The target is a ubiquinol-cytochrome C chaperone family protein from Chthonobacter.

Target sequence: MILNLFGKRGPDPVADLYVAITAEARRPDYFARMGVPDTVEGRFELLMLMTGLVLARLNGAGGPHQDEARRLSEAFFDDMDRTLREIGVGDPSMPKKMKKIAGAFFGRTGAYQQALGSADQAALERALRRNIYEGTGDEAFEMIRSGGSAPPVSADDVAALSVHVRRIAAALSATPAEAIVAGPFAFPAPDLPSTDQTP

Starting nanobody, numbered sequentially along the chain: QVQLQESGGGLVQPGGSLRLSCAASGSTSNVKFMGWYRQAPGKQREPVAISYSERINNYAEPVKGRFTISRDNAQNKVYLQMNSLKPEDTAVYYCWLEFGIFILESWGQGTQVTVSS

In silico complex, binder last:
């Protein structure tokens, strides 16, 4: 796609899709209303979740969308590489760290997809609770881990995020893969009451 | 290392307009996201508008349609055009930058916006 000559859309719709995913992962509702820890680790786990949902959808669509899925994961890993360089990770250690991050990312993506497909409705809540709310202490992310304390985990918060993740997965399934990329995909808004309820 | 300077705040009547400006100086070559947060008296700081790229911006629900964020990447500036201002918009507005995925943030000192008749 070539739109940049007239100040229109950028040249790579997969790159725009990735930016839309990062914008969704920054929505304040996840942190303020669903209790995702507003720490570097919690923000990053949420980004991996959202990226993984879209990635799995594109891979499942097959054909040319598998190349789009590969490009989406590359956009994520390029972002991680840049981020690690900004905090001081040097060239000699980068390949090993990126391999660990890729393993963690694809492992989480697989776990969420298995939970979403499970007859056990609580499986997704357990995966979200473990990865997003409690943190796994994954060595791959030691360089970005903050020293802040996490709030106590609320079962209501985990359930709210679980419901919303299922809504996203359903919206992805109902959207043609070409529209996910070309649009890019518009994430459904969380079904939560307004934070301003004054009369 | 990065310093943020806001300007454009002030007192304005309901229905009025203000344009906030933020200039970034220092080590700005890897700025990824730019935005505005606000903090009203007795409330927590909340996001107002965030520019994720030249084409992708997010706005808090109460300001959608009234506020517009824009960025000048060449000058490392971000702007917030605020129209149809309401008393509920009264707050200290903070410029915000992010250099990596959720890791390195810089904040301005804030500029007061007061909307009252």
């Amino acid at each position: 796609m070539i739109l940049n000559l007239f100040g229109k859309r950028g040249p790579d719709p997969v790159a725009d899709l990735y930016v839309a995913i990062t914008a969704e992962a920054r929505r304040p509702d996840y942190f303020a209303r669903m209790g995702v820890p507003d720490t570097v680790e919690g923000r990053f786990e949420l980004l991996m979740l959202m990226t993984g949902l879209v990635l799995a959808r594109l891979n499942g669509a097959g054909g040319p969308h598998q190349d789009e899925a590969r490009r989406l994961s590359e956009a994520f890993f390029d972002d991680m590489d840049r981020t690690l360089r900004e905090i001081g990770v040097g060239d000699p250690s980068m390949p090993k760290k990126m391999k660990k991050i890729a393993g963690a990312f694809f492992g989480r993506t697989g776990a969420y997809q298995q939970a979403l497909g499970s007859a056990d409705q609580a499986a997704l809540e357990r995966a979200l609770r473990r990865n997003i709310y409690e943190g796994t202490g994954d060595e791959a992310f030691e360089m970005i881990r903050s020293g802040g304390s996490a709030p106590p985990v609320s079962a209501d918060d985990v359930a709210a995020l679980s419901v919303h993740v299922r809504r996203i997965a359903a919206a992805l399934s109902a959207t043609p893969a070409e529209a996910i990329v070309a649009g890019p995909f518009a994430f459904p808004a969380p079904d939560l009451p307004s934070t301003d309820q004054t009369p | 290392q990065v310093q943020l300077q806001e300007s454009g705040g002030g007192l304005v009547q309901p229905g009025g307009s203000l344009r906030l400006s933020c200039a970034a100086s220092g080590s700005t070559s890897n700025v990824k996201f730019m935005g505005w947060y606000r903090q009203a008296p007795g409330k927590q700081r909340e996001p107002v508008a965030i520019s994720y790229s030249e084409r992708i911006n997010n706005y808090a629900e109460p300001v959608k349609g009234r506020f517009t964020i824009s960025r000048d990447n060449a000058q490392n500036k971000v702007y917030l055009q605020m129209n149809s201002l309401k008393p509920e918009d009264t707050a200290v507005y903070y410029c915000w930058l992010e250099f990596g995925i959720f890791i390195l943030e810089s904040w301005g000192q804030g500029t007061q916006v007061t909307v009252s008749s």

Structures and outcomes alike are computed rather than measured, with each effect judged by comparing predicted interfaces.

## Step 1: R55N

R55N in CDR2 is disfavored by the calculation. Arg55 forms a salt bridge with target Asp16, which neutral asparagine cannot reproduce, and the variant has no reliable placement on the target.

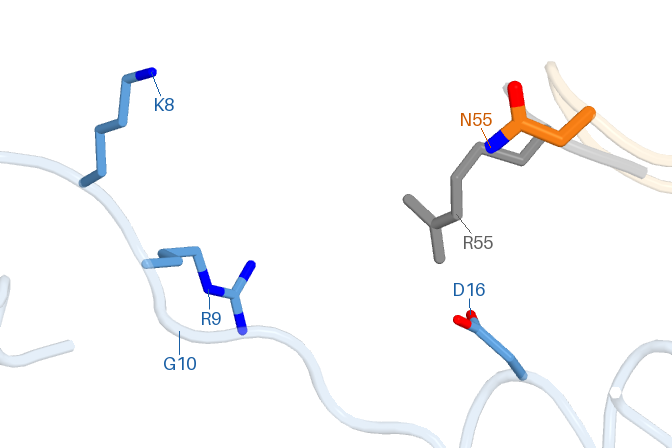
R55N near target Lys8, Arg9, Gly10 and Asp16, with the old side chain gray, the new one orange and target residues blue. These views use one predicted model apiece and draw its polar contacts as dashes; the description keeps to bonds found in a majority of the models.

## Step 2: N58H and L104V

Combining N58H in CDR2 with L104V in CDR3 gives a poorer predicted binder. Originally, Asn58 grazes target Ala23 and Leu104 rests against target Glu86. The variant's position is too uncertain to show which mutation matters.

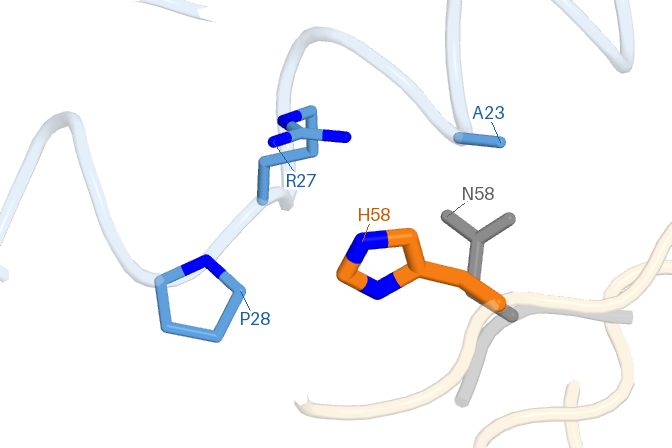
N58H near target Ala23, Arg27 and Pro28.

## Step 3: Y52A

With Y52A in CDR2, the modelled interface improves greatly, and this becomes the working design. Tyr52 lies against target Val19 and Ala23, whereas alanine retains only Ala23. The nanobody shifts, giving up the Arg55 salt bridge, while its Phe33 reaches target Arg26 and framework Tyr37 hydrogen-bonds to target Arg26 and Asp38. Removing the ring probably allows a better seating against this helix.

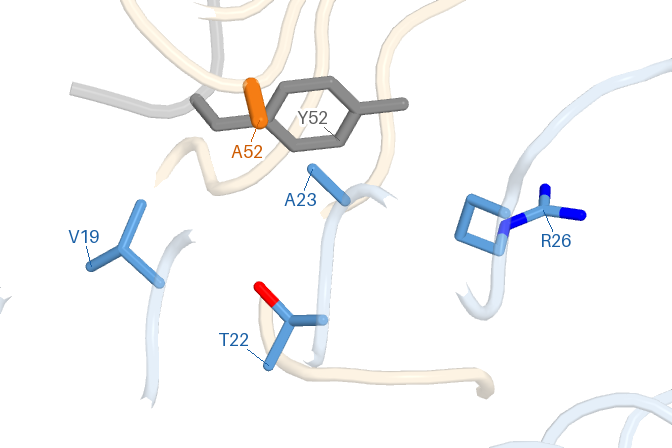
Y52A beside target Val19, Thr22, Ala23 and Arg26.

## Step 4: N58Q and F99L

Predicted affinity is lower with N58Q and the CDR3 mutation F99L. Asn58 now hydrogen-bonds to the backbone of target Ala23 and contacts Arg27; the longer glutamine only leans on Ala23. Leu99 loses phenylalanine's faint contact with target Glu86, and binder Ile50 and Ile56 also lose packing.

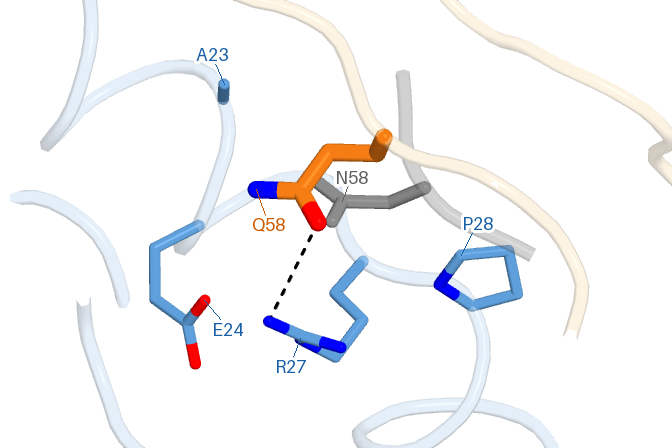
N58Q near target Ala23, Glu24, Arg27 and Pro28.

## Step 5: F33N and I56N

F33N in CDR1 together with I56N in CDR2 is strongly disfavored by the calculation. Phe33 covers target Thr22 and Arg26, but asparagine only brushes Arg26. Position 56 keeps target Ala23 and loses Ala20. The nanobody shifts, and new framework salt bridges apparently fail to offset the lost hydrophobic surface.

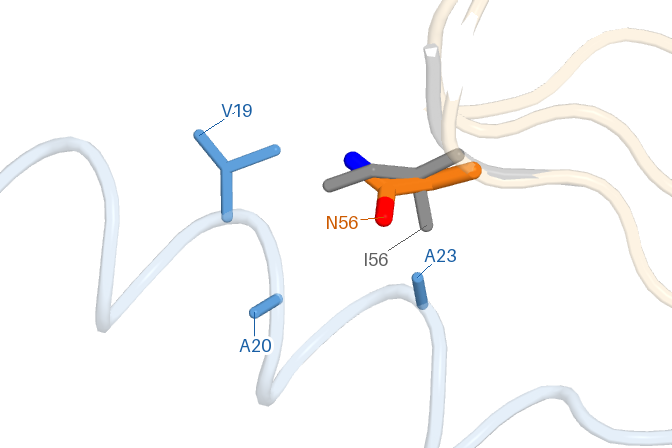
I56N beside target Val19, Ala20 and Ala23.

## Step 6: N30S and N58A

The modelled interface deteriorates with N30S in CDR1 and N58A. Ser30 preserves the hydrogen bond to target Glu86 but not the packing. Ala58 cannot hydrogen-bond through its side chain and only skims target Ala23, Arg27 and Pro28. Either loss could contribute.

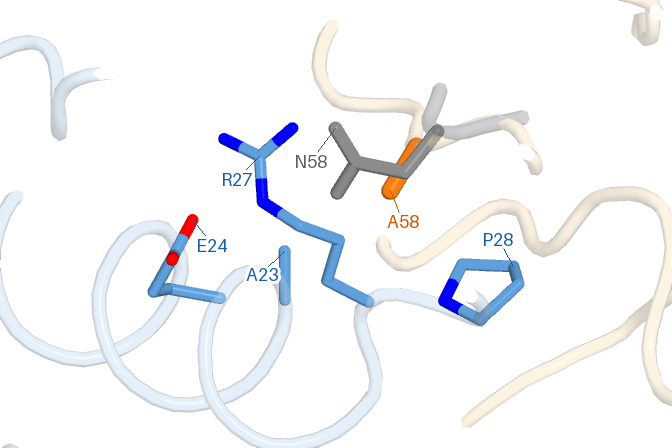
N58A near target Ala23, Glu24, Arg27 and Pro28.

## Step 7: N58D

N58D alone is predicted to be very harmful. The hydrogen bond to the backbone of target Ala23 disappears, leaving marginal contact with Arg27 and Pro28. Aspartate matches asparagine in size but lacks its amide donor, which may explain the result.

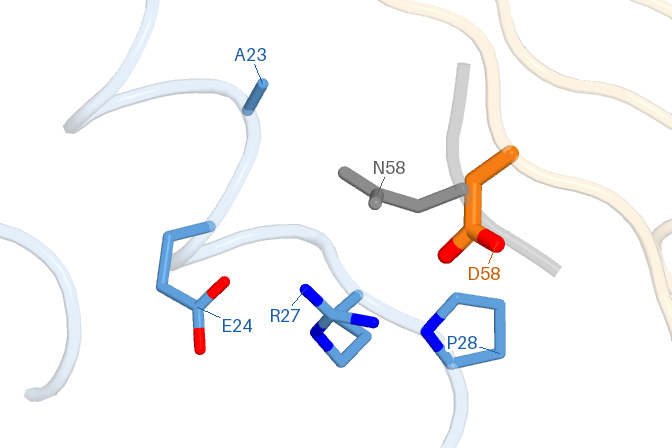
N58D near target Ala23, Glu24, Arg27 and Pro28.

## Step 8: K32D and I103V

K32D in CDR1 with I103V in CDR3 is predicted to be harmless, though without benefit, and is not retained. Lys32 pairs with target Asp79 while sitting near the like-charged Arg82; aspartate pairs with Arg82 instead. Val103 keeps target Thr83 and Ile144 but loses Ile87. This mixed-charge patch seems to accept either sign.

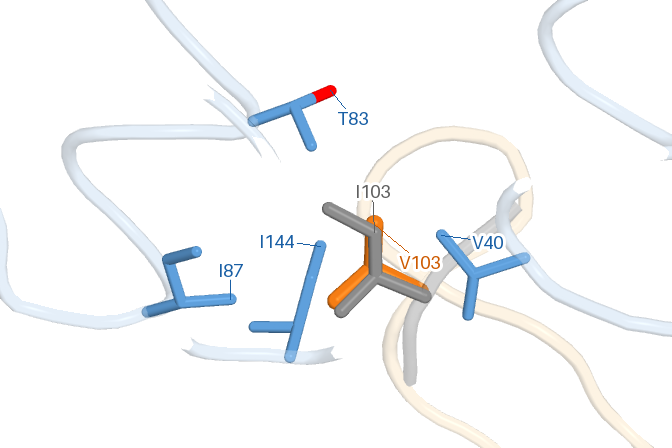
I103V among target Val40, Thr83, Ile87 and Ile144.

## Step 9: F99Y and F102M

Predicted affinity is essentially unchanged by F99Y and F102M in CDR3, so the working design stands. Tyr99, like phenylalanine, scarcely reaches target Glu86. Met102 preserves the packing against target Arg43, Phe44 and Leu47 and adds Arg26, although the backbone hydrogen bond to Arg43 is absent. An aromatic ring appears unnecessary at 102.

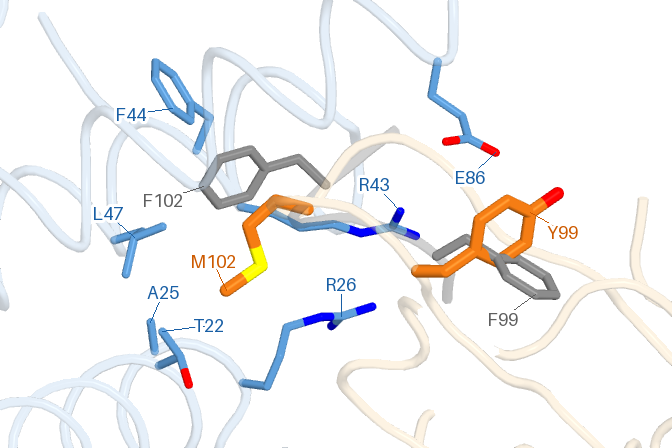
F102M and F99Y with target Thr22, Ala25, Arg26, Arg43, Phe44, Leu47 and Glu86.

## Step 10: A52K and R55E

A52K with R55E yields a much poorer predicted binder. Ala52 sits against target Ala23, and Arg55 lies just within reach of target Asp16. The variant cannot be placed with confidence, so crowding by lysine and repulsion between glutamate and Asp16 are only possible explanations.

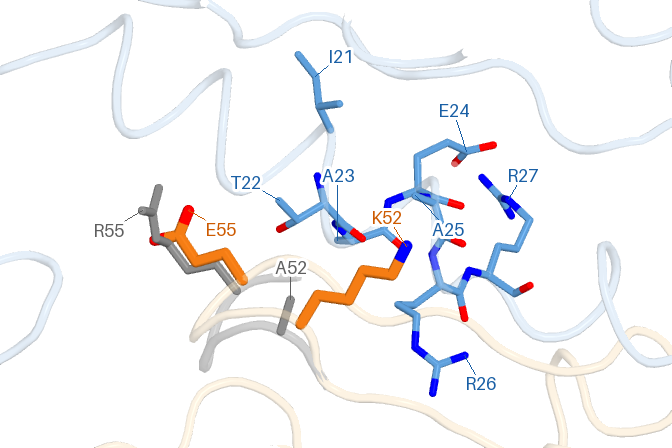
A52K and R55E laid onto the earlier design's pose, with target residues Ile21 through Arg27.

## Step 11: I50V and F102G

I50V in CDR2 with F102G is favored by the calculation, and both enter the working design. Val50 keeps target Pro28 but releases Arg26. Gly102 gives up the packing against target Arg43, Phe44 and Leu47, staying only loosely near Val40 and Arg43, while binder Tyr37 gains a hydrogen bond to Arg43. The contacts, mostly losses, do not readily explain the gain.

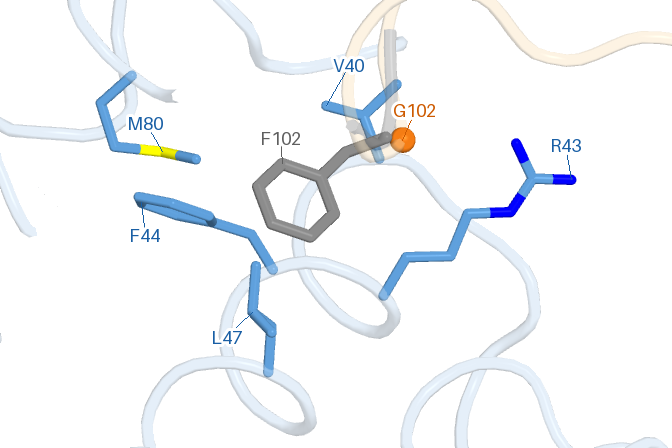
F102G near target Val40, Arg43, Phe44, Leu47 and Met80.

## Step 12: A52Y

On reversion by A52Y, the modelled interface deteriorates sharply. Tyrosine contacts target Ala23 as alanine does, but the nanobody moves. Its Arg55 regains target Asp16, while Phe33 loses target Thr22 and Arg26 and Tyr37 loses target Asp38. As in step 3, bulk at 52 seems incompatible with the preferred seating.

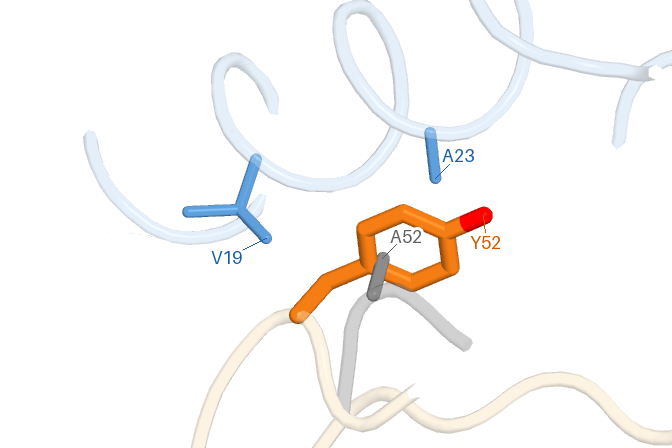
A52Y beside target Val19 and Ala23.

## Step 13: V50Q

Predicted affinity is far lower with V50Q. Valine rests on target Pro28, whereas glutamine makes only glancing contact with Ala23 and Arg26. The nanobody again shifts, separating its Tyr37 from target Asp38. The proline ring probably suits a nonpolar partner such as valine or isoleucine.

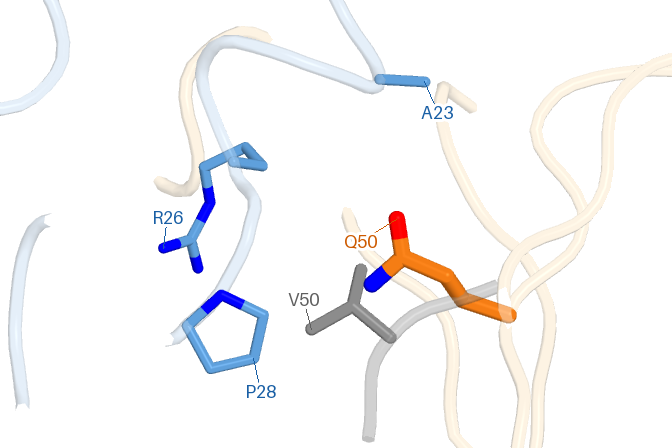
V50Q near target Ala23, Arg26 and Pro28.

## Step 14: G100R and I101Y

G100R with I101Y in CDR3 gives a better predicted binder, which becomes the working design. Gly100 hardly meets target Thr83 and Glu86. Arginine forms salt bridges with target Asp79 and Glu86 and hydrogen-bonds to Thr83 and the Asp79 backbone, despite lying against the like-charged Arg82. Binder Lys32 loses its own bridge to Asp79.

Ile101 contacts target Thr22, Leu47 and Met80. Tyrosine drops Met80, extends to Ala25, Arg26, Arg43 and Phe44, and hydrogen-bonds to the backbones of Ala25 and Arg43. A ring with a polar tip plausibly suits this site between helices, though the two mutations' contributions cannot be separated.

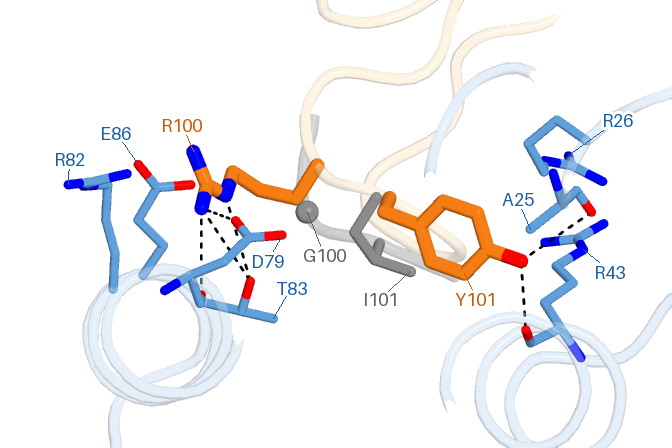
I101Y and G100R with target Ala25, Arg26, Arg43, Asp79, Arg82, Thr83 and Glu86.

## Step 15: Y101D

The calculation heavily disfavors Y101D. Aspartate abandons tyrosine's site around target Ala25, Phe44 and Leu47 and lies instead against Thr83 and the like-charged Glu86. Binder Arg100 also loses hydrogen bonds. Position 101 appears to need a largely nonpolar side chain.

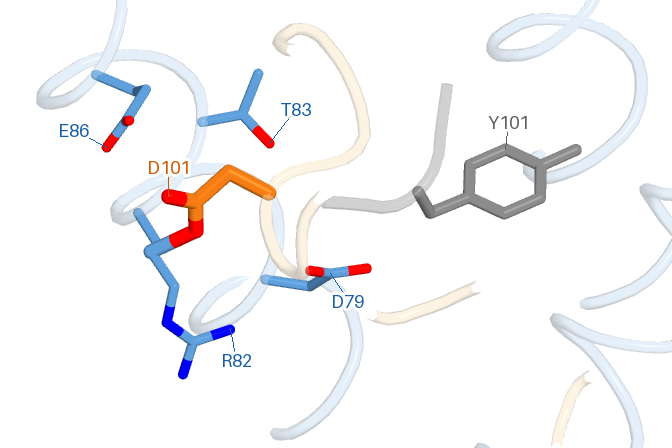
Y101D, with the old binder laid onto the new pose, near target Asp79, Arg82, Thr83 and Glu86.

## Step 16: G102D

G102D is predicted to be severely harmful. Glycine now makes a backbone hydrogen bond to target Arg43. Aspartate instead contacts Val40 and Arg43 and bonds to the Phe44 backbone, without forming a salt bridge, while binder Arg100 loses its bond to target Thr83. Since phenylalanine and methionine were accommodated earlier, charge in partly nonpolar surroundings is a likelier cause than size alone.

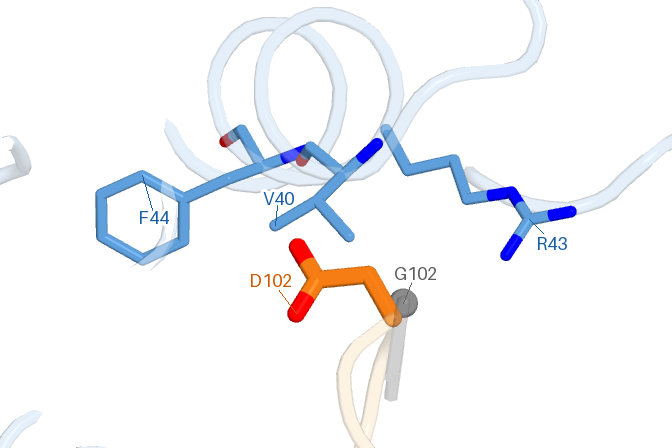
G102D beside target Val40, Arg43 and Phe44.

## Final design

The best design is that of step 14, carrying I50V, Y52A, G100R, I101Y and F102G. It is a far better predicted binder than the starting nanobody, and its interface is modelled with confidence.

Final sequence: QVQLQESGGGLVQPGGSLRLSCAASGSTSNVKFMGWYRQAPGKQREPVAVSASERINNYAEPVKGRFTISRDNAQNKVYLQMNSLKPEDTAVYYCWLEFRYGILESWGQGTQVTVSS

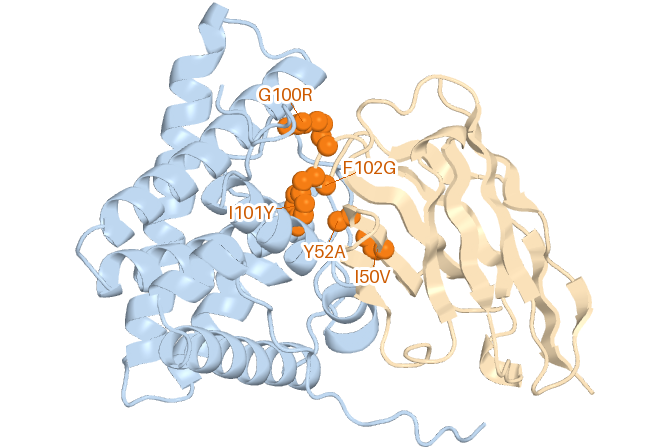
The final complex, with the target pale blue, the binder pale orange and side chains that differ from the start as orange spheres.

The predictions favor a binder with a small side chain at 52 against target Ala23, a nonpolar one at 50 against target Pro28, and asparagine at 58 beside target Arg27. Binder Phe33 covers target Thr22, Ala23 and Arg26, and framework Tyr37 hydrogen-bonds to target Asp38.

In CDR3, they favor tyrosine at 101 between the target's helices, together with arginine at 100 spanning target Asp79 and Glu86. Position 102 is best left uncharged, with glycine in the preferred design. Binder Glu98 and Glu105, never varied, pair with target Arg43, and Glu98 also with Arg26.

The changes to avoid are bulk at 52, glutamine at 50, aspartate at 58, 101 or 102, and polar replacement of Phe33 and Ile56 together. The bridge from binder Arg55 to target Asp16 seems to matter in the starting pose, but the better predicted designs do without it.